# Fitting a minibinder to a mycosubtilin synthase carrier domain

How can a small protein cover exposed leucines and tyrosines while also satisfying the histidines, charged side chains and backbone groups around them? That is the problem posed by this site on the carrier domain of mycosubtilin synthase subunit C, from Bacillus subtilis. None of these binders has been made or tested, and all structures and outcomes are computed.

Target sequence: APRTLIEKQLAEIWKEVLAHSELGIKDNFFDVGGHSLKVLQLVDQINKVMGIKLHYHVVYEAPTIETMAHAIQAAA

Starting binder, 80 residues: SNQYLKDAAKAEDIVERIGAGASVEALREMIWVIQKQIDDLEKNIEEQEDPEAAEIFLEALRPAREILKKLLAAQEAADQ

Here is the predicted structure of the unmutated complex.
């Protein structure tokens, strides 16, 4: 279950992009229906909703909600 | 329904909205991402024994290549 505000925000964005209602914070984006076209959608939505400039490579380096949230926090 | 085709349409909208104003670095990243998708689609087509399953990937390949063309044009324009 998402624990932080960032994890909760990411969970909602991921569910929308993946058309999934059941996602764990340790699920790998590419294992649960993600692919590179969806990476474009995901990053676009994250940047719009959270007002940040996340690099696309972050999705490949930190492909879970938990690790992506940590990457976002570390960059702040 | 073909999820890859739907995703390609959404990606094209994103590229059109932000491609003209994107930094050179952002364009390089987007190009890299789209090239990965094209490579993955081509690999999936080669690996499919079922022509109906391969059609899903084939249908997405053309719009993915169109997205790449738009990104490369934006990159060239940014280099001007």
């Amino acid at each position: 279950a998402p624990r932080t505000l960032i994890e909760k925000q990411l969970a909602e964005i991921w569910k929308e992009v993946l058309a999934h209602s059941e996602l764990g914070i340790k699920d790998n984006f590419f294992d649960v229906g993600g692919h590179s076209l969806k990476v474009l959608q995901l990053v676009d939505q994250i940047n719009k909703v959270m007002g940040i400039k996340l690099h696309y490579h972050v999705v490949y380096e930190a492909p879970t909600i938990e690790t992506m949230a940590h990457a976002i926090q570390a960059a702040a | 329904s073909n999820q890859y085709l739907k995703d390609a349409a959404k990606a094209e909208d994103i590229v059109e909205r932000i491609g003209a104003g994107a930094s050179v670095e952002a364009l390089r990243e987007m190009i890299w991402v789209i090239q990965k998708q094209i490579d993955d689609l081509e690999k999936n087509i080669e690996e499919q024994e079922d022509p109906e399953a391969a059609e899903i990937f084939l249908e997405a390949l053309r719009p993915a290549r169109e997205i790449l063309k738009k990104l490369l044009a934006a990159q060239e324009a940014a280099d001007q």

At the start, binder helix 1 runs past target His35, Leu37, Lys38, Gln41 and Asp44. Helix 2 covers target Ser36 and Leu40 and reaches an aromatic patch of His55, Tyr56, His57 and Tyr60. Each design edits the running best, which is initially the starting binder.

## The aromatic patch

Would you keep the I18Y+E29P design or drop it?

Result: Drop it; predicted binding suffers. In the starting binder, Ile18 only grazes target Tyr56, while Glu29 hydrogen-bonds to target His55 and the backbone of Tyr56. The edited binder cannot be placed reliably on the target. Proline cannot make those bonds and may distort helix 2, and tyrosine adds bulk, so either edit could be responsible.

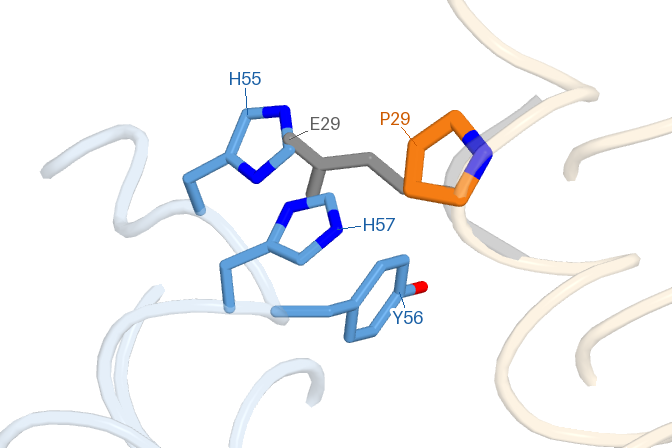
E29P beside target His55, Tyr56 and His57, with the old side chain gray, the new one orange and target residues blue. Here and below, any dashes link polar atoms that lie close in one sampled model; the text counts only contacts that most of the models share.

Briefly: what does E29D do to binding?

Result: No appreciable effect is predicted, and the edit is not carried forward. Binder Asp29 still rests against target Tyr56, but hydrogen-bonds to His57 in place of His55 and the Tyr56 backbone. Binder Val33 also loses touch with target Tyr56. The shorter acid seems to compensate by finding another partner.

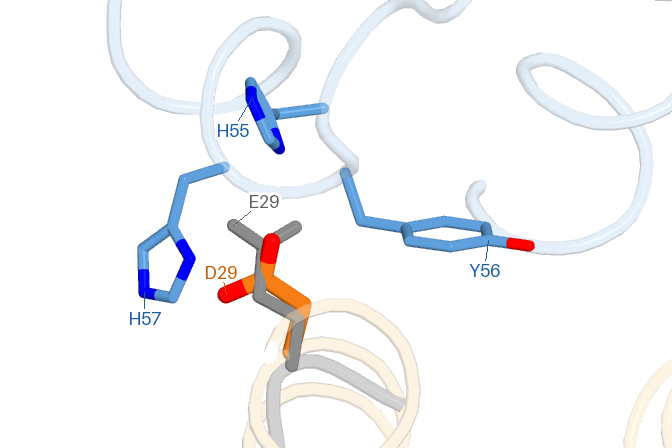
E29D with target His55, Tyr56 and His57.

In which direction does E29T+W32Y shift affinity for the target?

Result: Downward; predicted affinity drops sharply. Before the edits, binder Glu29 supplies its hydrogen bonds and Trp32 lies against target His57 and Tyr60. Afterward, no dependable binding arrangement emerges. Threonine is short and uncharged, and tyrosine offers less ring surface than tryptophan, but their effects cannot be separated here.

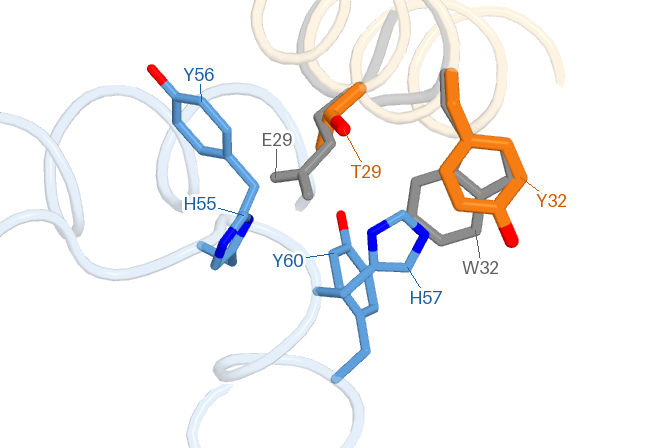
E29T+W32Y laid onto the earlier pose, with target His55, Tyr56, His57 and Tyr60.

## Helix 3 and the flank of helix 2

Would the I67Y design bind better or worse than the running best?

Result: Far worse, according to the prediction. Binder Ile67, on helix 3, makes only glancing contact with target Leu37, and with tyrosine there the binder's placement becomes uncertain. So slight a contact hardly explains the loss. Perhaps the larger ring crowds the binder's own helices or the interface next to them.

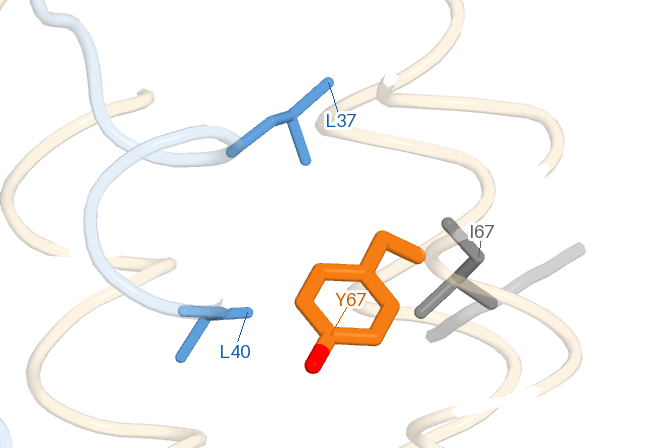
I67Y with target Leu37 and Leu40.

Judge the K36Y design: does binding drop?

Result: No, modelled binding holds steady. Binder Lys36 leans on target Tyr60, and the new tyrosine does likewise. An aromatic ring apparently offers no advantage over lysine's hydrocarbon stem, and the running best keeps the lysine.

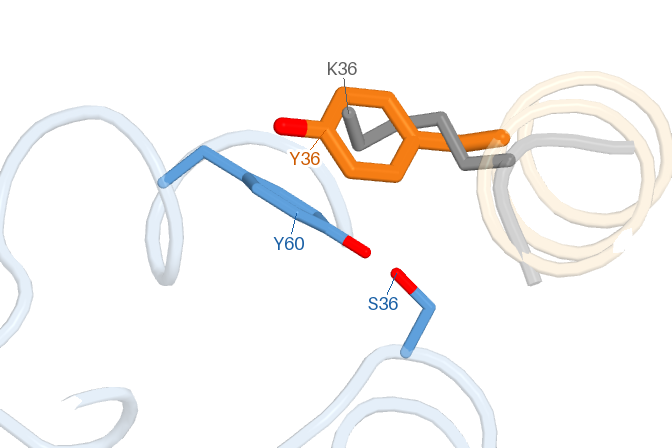
K36Y with target Ser36 and Tyr60.

Would you keep the K36H design or drop it?

Result: Either way; predicted binding hardly shifts, and the lysine stays. Binder His36 gives up the contact with target Tyr60 and just brushes target Ser36. Since lysine, tyrosine and histidine fare alike, this position's contact probably contributes little.

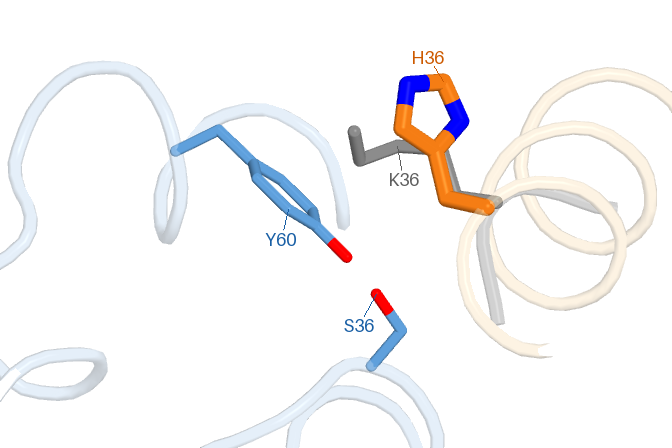
K36H with target Ser36 and Tyr60.

Briefly: what does E55R do to binding?

Result: It improves predicted binding, and this design becomes the running best. Neither glutamate nor arginine at binder position 55, on helix 3, makes a lasting contact with the target, so contacts do not explain the gain. Reversing the charge might alter the binder's internal interactions or its longer-range electrostatics.

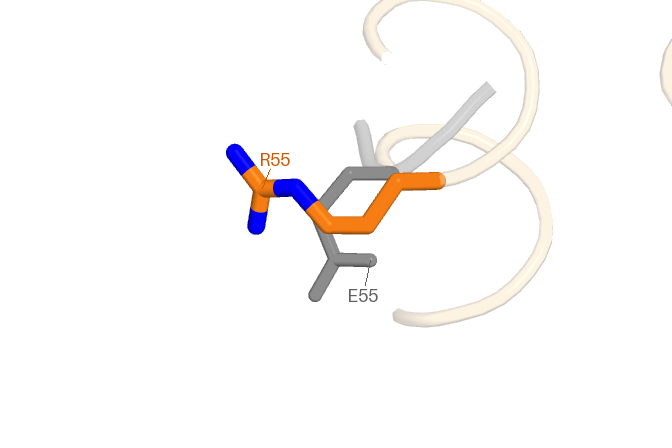
E55R, with no target residue close enough to be drawn.

In which direction does E29D+Q37R shift affinity?

Result: Downward, and steeply, in the prediction. Binder Gln37 fits against target Ser36 and Leu37, hydrogen-bonding to their backbone and to His35, while binder Glu29 engages the aromatic patch. The edited binder finds no convincing position. Because E29D alone is neutral in the starting binder, suspicion falls on Q37R, although it is not tried alone. Arginine is longer than glutamine, and its side chain cannot accept a hydrogen bond from a backbone NH.

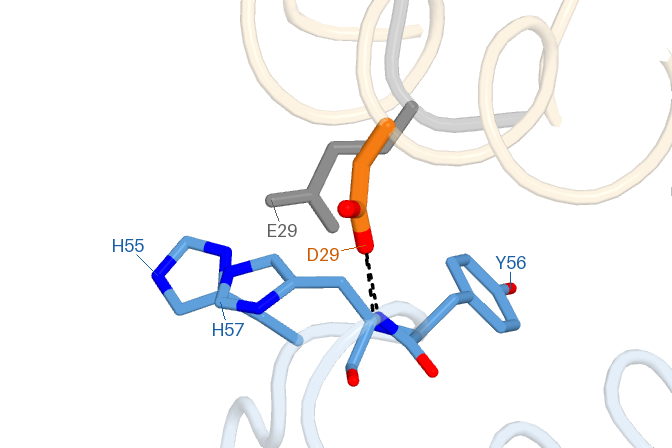
E29D from E29D+Q37R, with target His55, Tyr56 and His57.

Would the A74R design bind better or worse than the running best?

Result: Far better, as computed, so A74R joins E55R in the running best. Binder position 74, on helix 3, has no persistent target contact before or after, but contacts shift along helix 1. Binder Ala11 now meets target Leu37, and binder Ile18 meets target Leu40 and Gln41. Binder Asp7 loses its packing against target Leu37 and Lys38 and its hydrogen bond to Gln41. The arginine may act indirectly, favoring a fit that covers the target's leucines better.

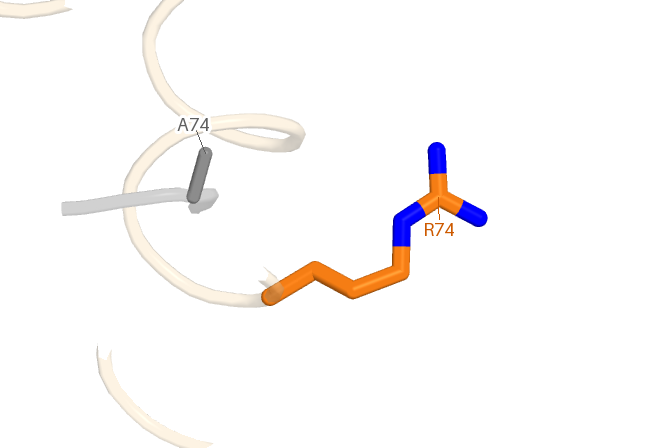
A74R, with no target residue near enough to show.

## Helix 1 and the surface from target His35 to Gln41

Judge the A9P+I14V design: does binding drop?

Result: No, predicted binding climbs, and both edits enter the running best. Binder position 9 has no stable target contact as alanine or proline. Binder Ile14 touches target Leu37 and Gln41, whereas the smaller Val14 touches only Gln41. These contacts do not explain the gain, and neither edit can be credited alone. Proline usually strains a helix, so this is no general recipe.

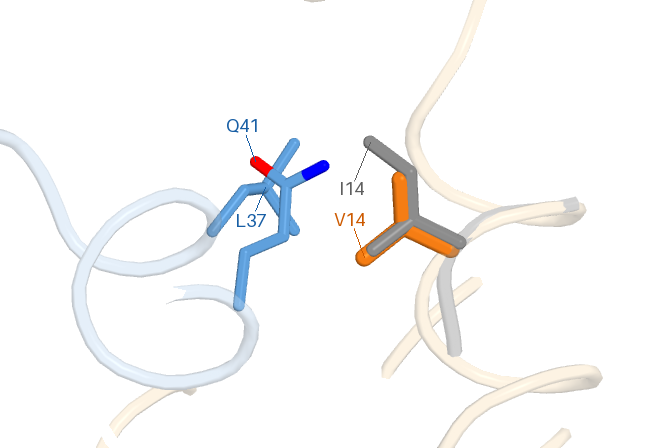
I14V with target Leu37 and Gln41.

Would you keep the D7H design or drop it?

Result: Drop it; binding is expected to suffer. Binder Asp7 hydrogen-bonds to target His35 and forms a salt bridge with target Lys38. Histidine lies against both and hydrogen-bonds to the lysine, but loses the salt bridge and the bond to His35. A largely neutral ring seems a poor substitute for an acid beside this positive charge.

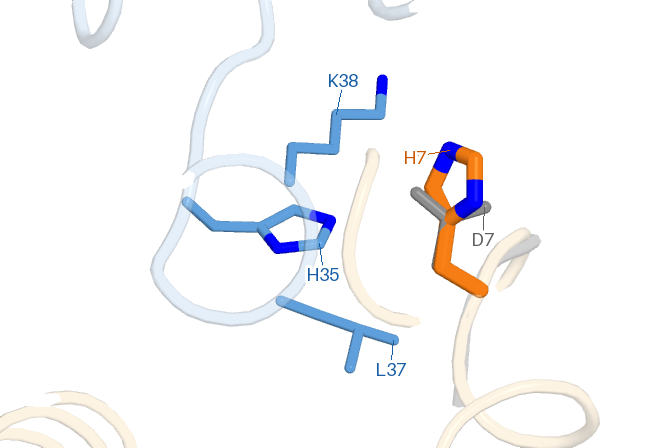
D7H with target His35, Leu37 and Lys38.

Briefly: what does I34E do to binding?

Result: It severely impairs predicted binding. Binder Ile34 makes a nonpolar contact with target Leu40. Glutamate instead hydrogen-bonds to target Ser36, and the binder sits differently on the target. Burying a charge against leucine means shedding water with little in return, which may drive the rearrangement.

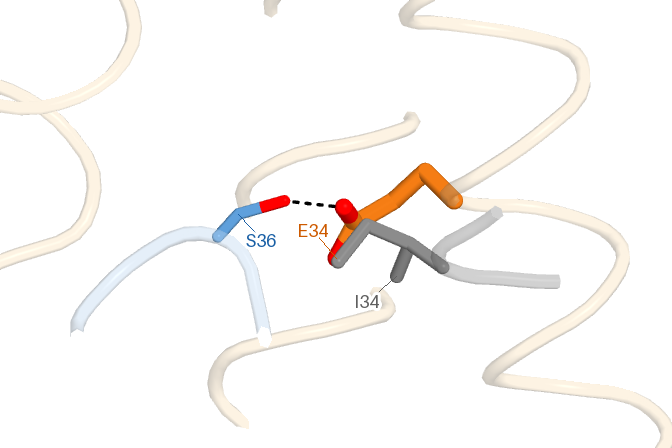
I34E with target Ser36, the old binder laid onto the new pose.

In which direction does Y4E+D7K shift affinity?

Result: Downward; computed affinity falls. Binder Tyr4 and Asp7 both rest on target His35, and the aspartate also pairs with target Lys38. Neither replacement holds a target contact, and binder Gln3 loses touch with target Gly33. Removing the ring and putting a positive charge near the target's lysine could both loosen this end of helix 1.

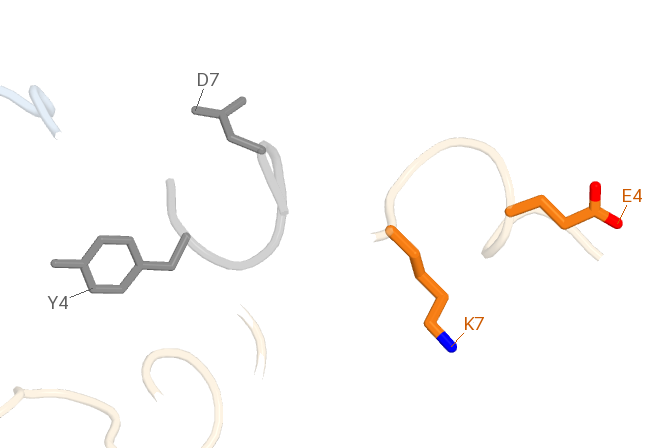
Y4E+D7K, the old binder laid onto the new pose, with no target residue close enough to be drawn.

Would the I34K design bind better or worse than the running best?

Result: It is predicted to bind far worse. Where binder Ile34 sits against target Leu40, lysine leaves the complex with no well-defined arrangement. Both charges fare badly at this position, which suggests that it needs a nonpolar side chain.

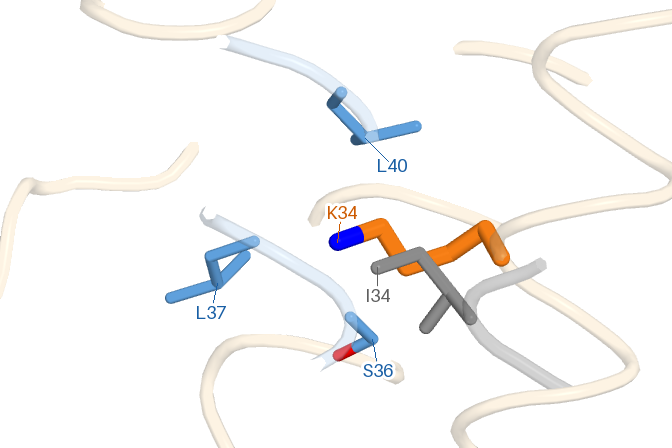
I34K laid onto the earlier pose, with target Ser36, Leu37 and Leu40.

## Around target Tyr56 and His57

Judge the E29I design: does binding drop?

Result: Yes, predicted binding drops a long way. Binder Ile29 still touches target His55 and Tyr56, and binder Val33 gains contact with that tyrosine. However, the glutamate's hydrogen bonds to target His55 and the Tyr56 backbone disappear. Packing alone apparently cannot replace these polar interactions.

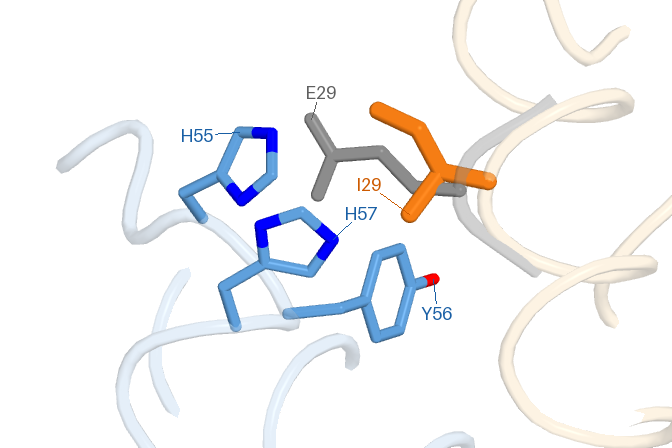
E29I with target His55, Tyr56 and His57.

Would you keep or drop E29D, made now on the current running best?

Result: Either way; modelled binding is about the same, and the glutamate stays. Binder Asp29 leaves target His55 but nestles against Tyr56 and His57, hydrogen-bonding to the backbone of both and to the His57 side chain. Binder Val33 gains contact with target Tyr56. Set beside E29I, this suggests that a hydrogen-bonding carboxylate matters more than its exact reach.

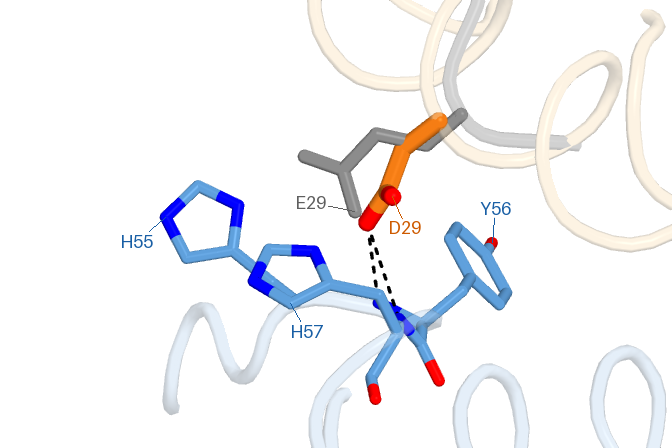
E29D beside target His55, Tyr56 and His57.

Briefly: what does V14G+W32S do to binding?

Result: It impairs predicted binding, so neither edit is kept. Binder Val14 touches target Gln41, and binder Trp32 covers target His57 and Tyr60. Glycine and serine maintain none of these contacts, although binder Ile34 gains one with target Ser36. Lost surface is a plausible cause, and glycine may also loosen helix 1, but each edit's share is unknown.

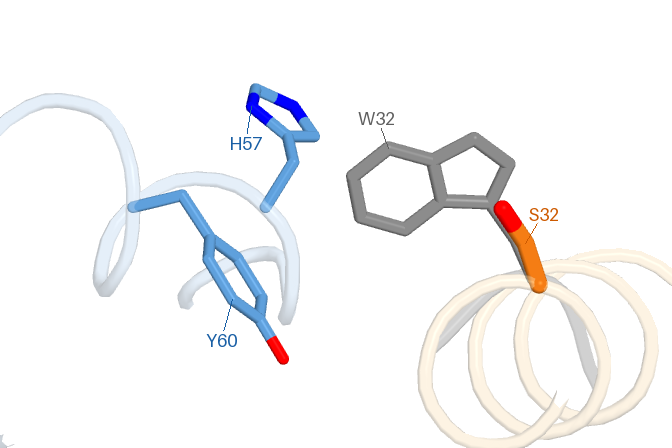
W32S with target His57 and Tyr60.

## The whole interface

The best design overall is A9P+I14V+E55R+A74R, which is predicted to bind far better than the start, with a confidently modelled interface.

Final sequence: SNQYLKDAPKAEDVVERIGAGASVEALREMIWVIQKQIDDLEKNIEEQEDPEAARIFLEALRPAREILKKLLARQEAADQ

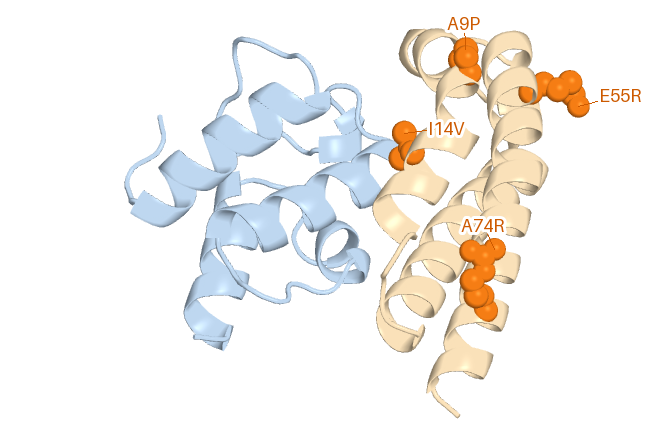
The final complex, with the target pale blue, the binder pale orange and the side chains that differ from the start as orange spheres.

The predictions favor a nonpolar center with specific polar partners around it. On binder helix 2, hydrophobic Ile34 joins Met30 and Val33 against target Leu40. Binder position 29 does best as an acid, Glu or Asp, that hydrogen-bonds to the aromatic patch. On helix 1, the favored Asp7 pairs with target Lys38 and bonds to His35, while binder Ala11, Val14 and Ile18 supply nonpolar cover. Helix 3 adds Phe57 and Leu61 against target Leu37.

The predictions also support keeping the binder's aromatic Tyr4 and Trp32 and the backbone-binding amide of Gln37, though that evidence comes from paired edits. Binder position 36 tolerates Lys, Tyr or His, and arginine is favored at binder positions 55 and 74 despite having no lasting target contact. What they disfavor in the binder is a charge at 34, a nonpolar side chain at 29, loss of the acid at 7 and a bulky tyrosine at 67.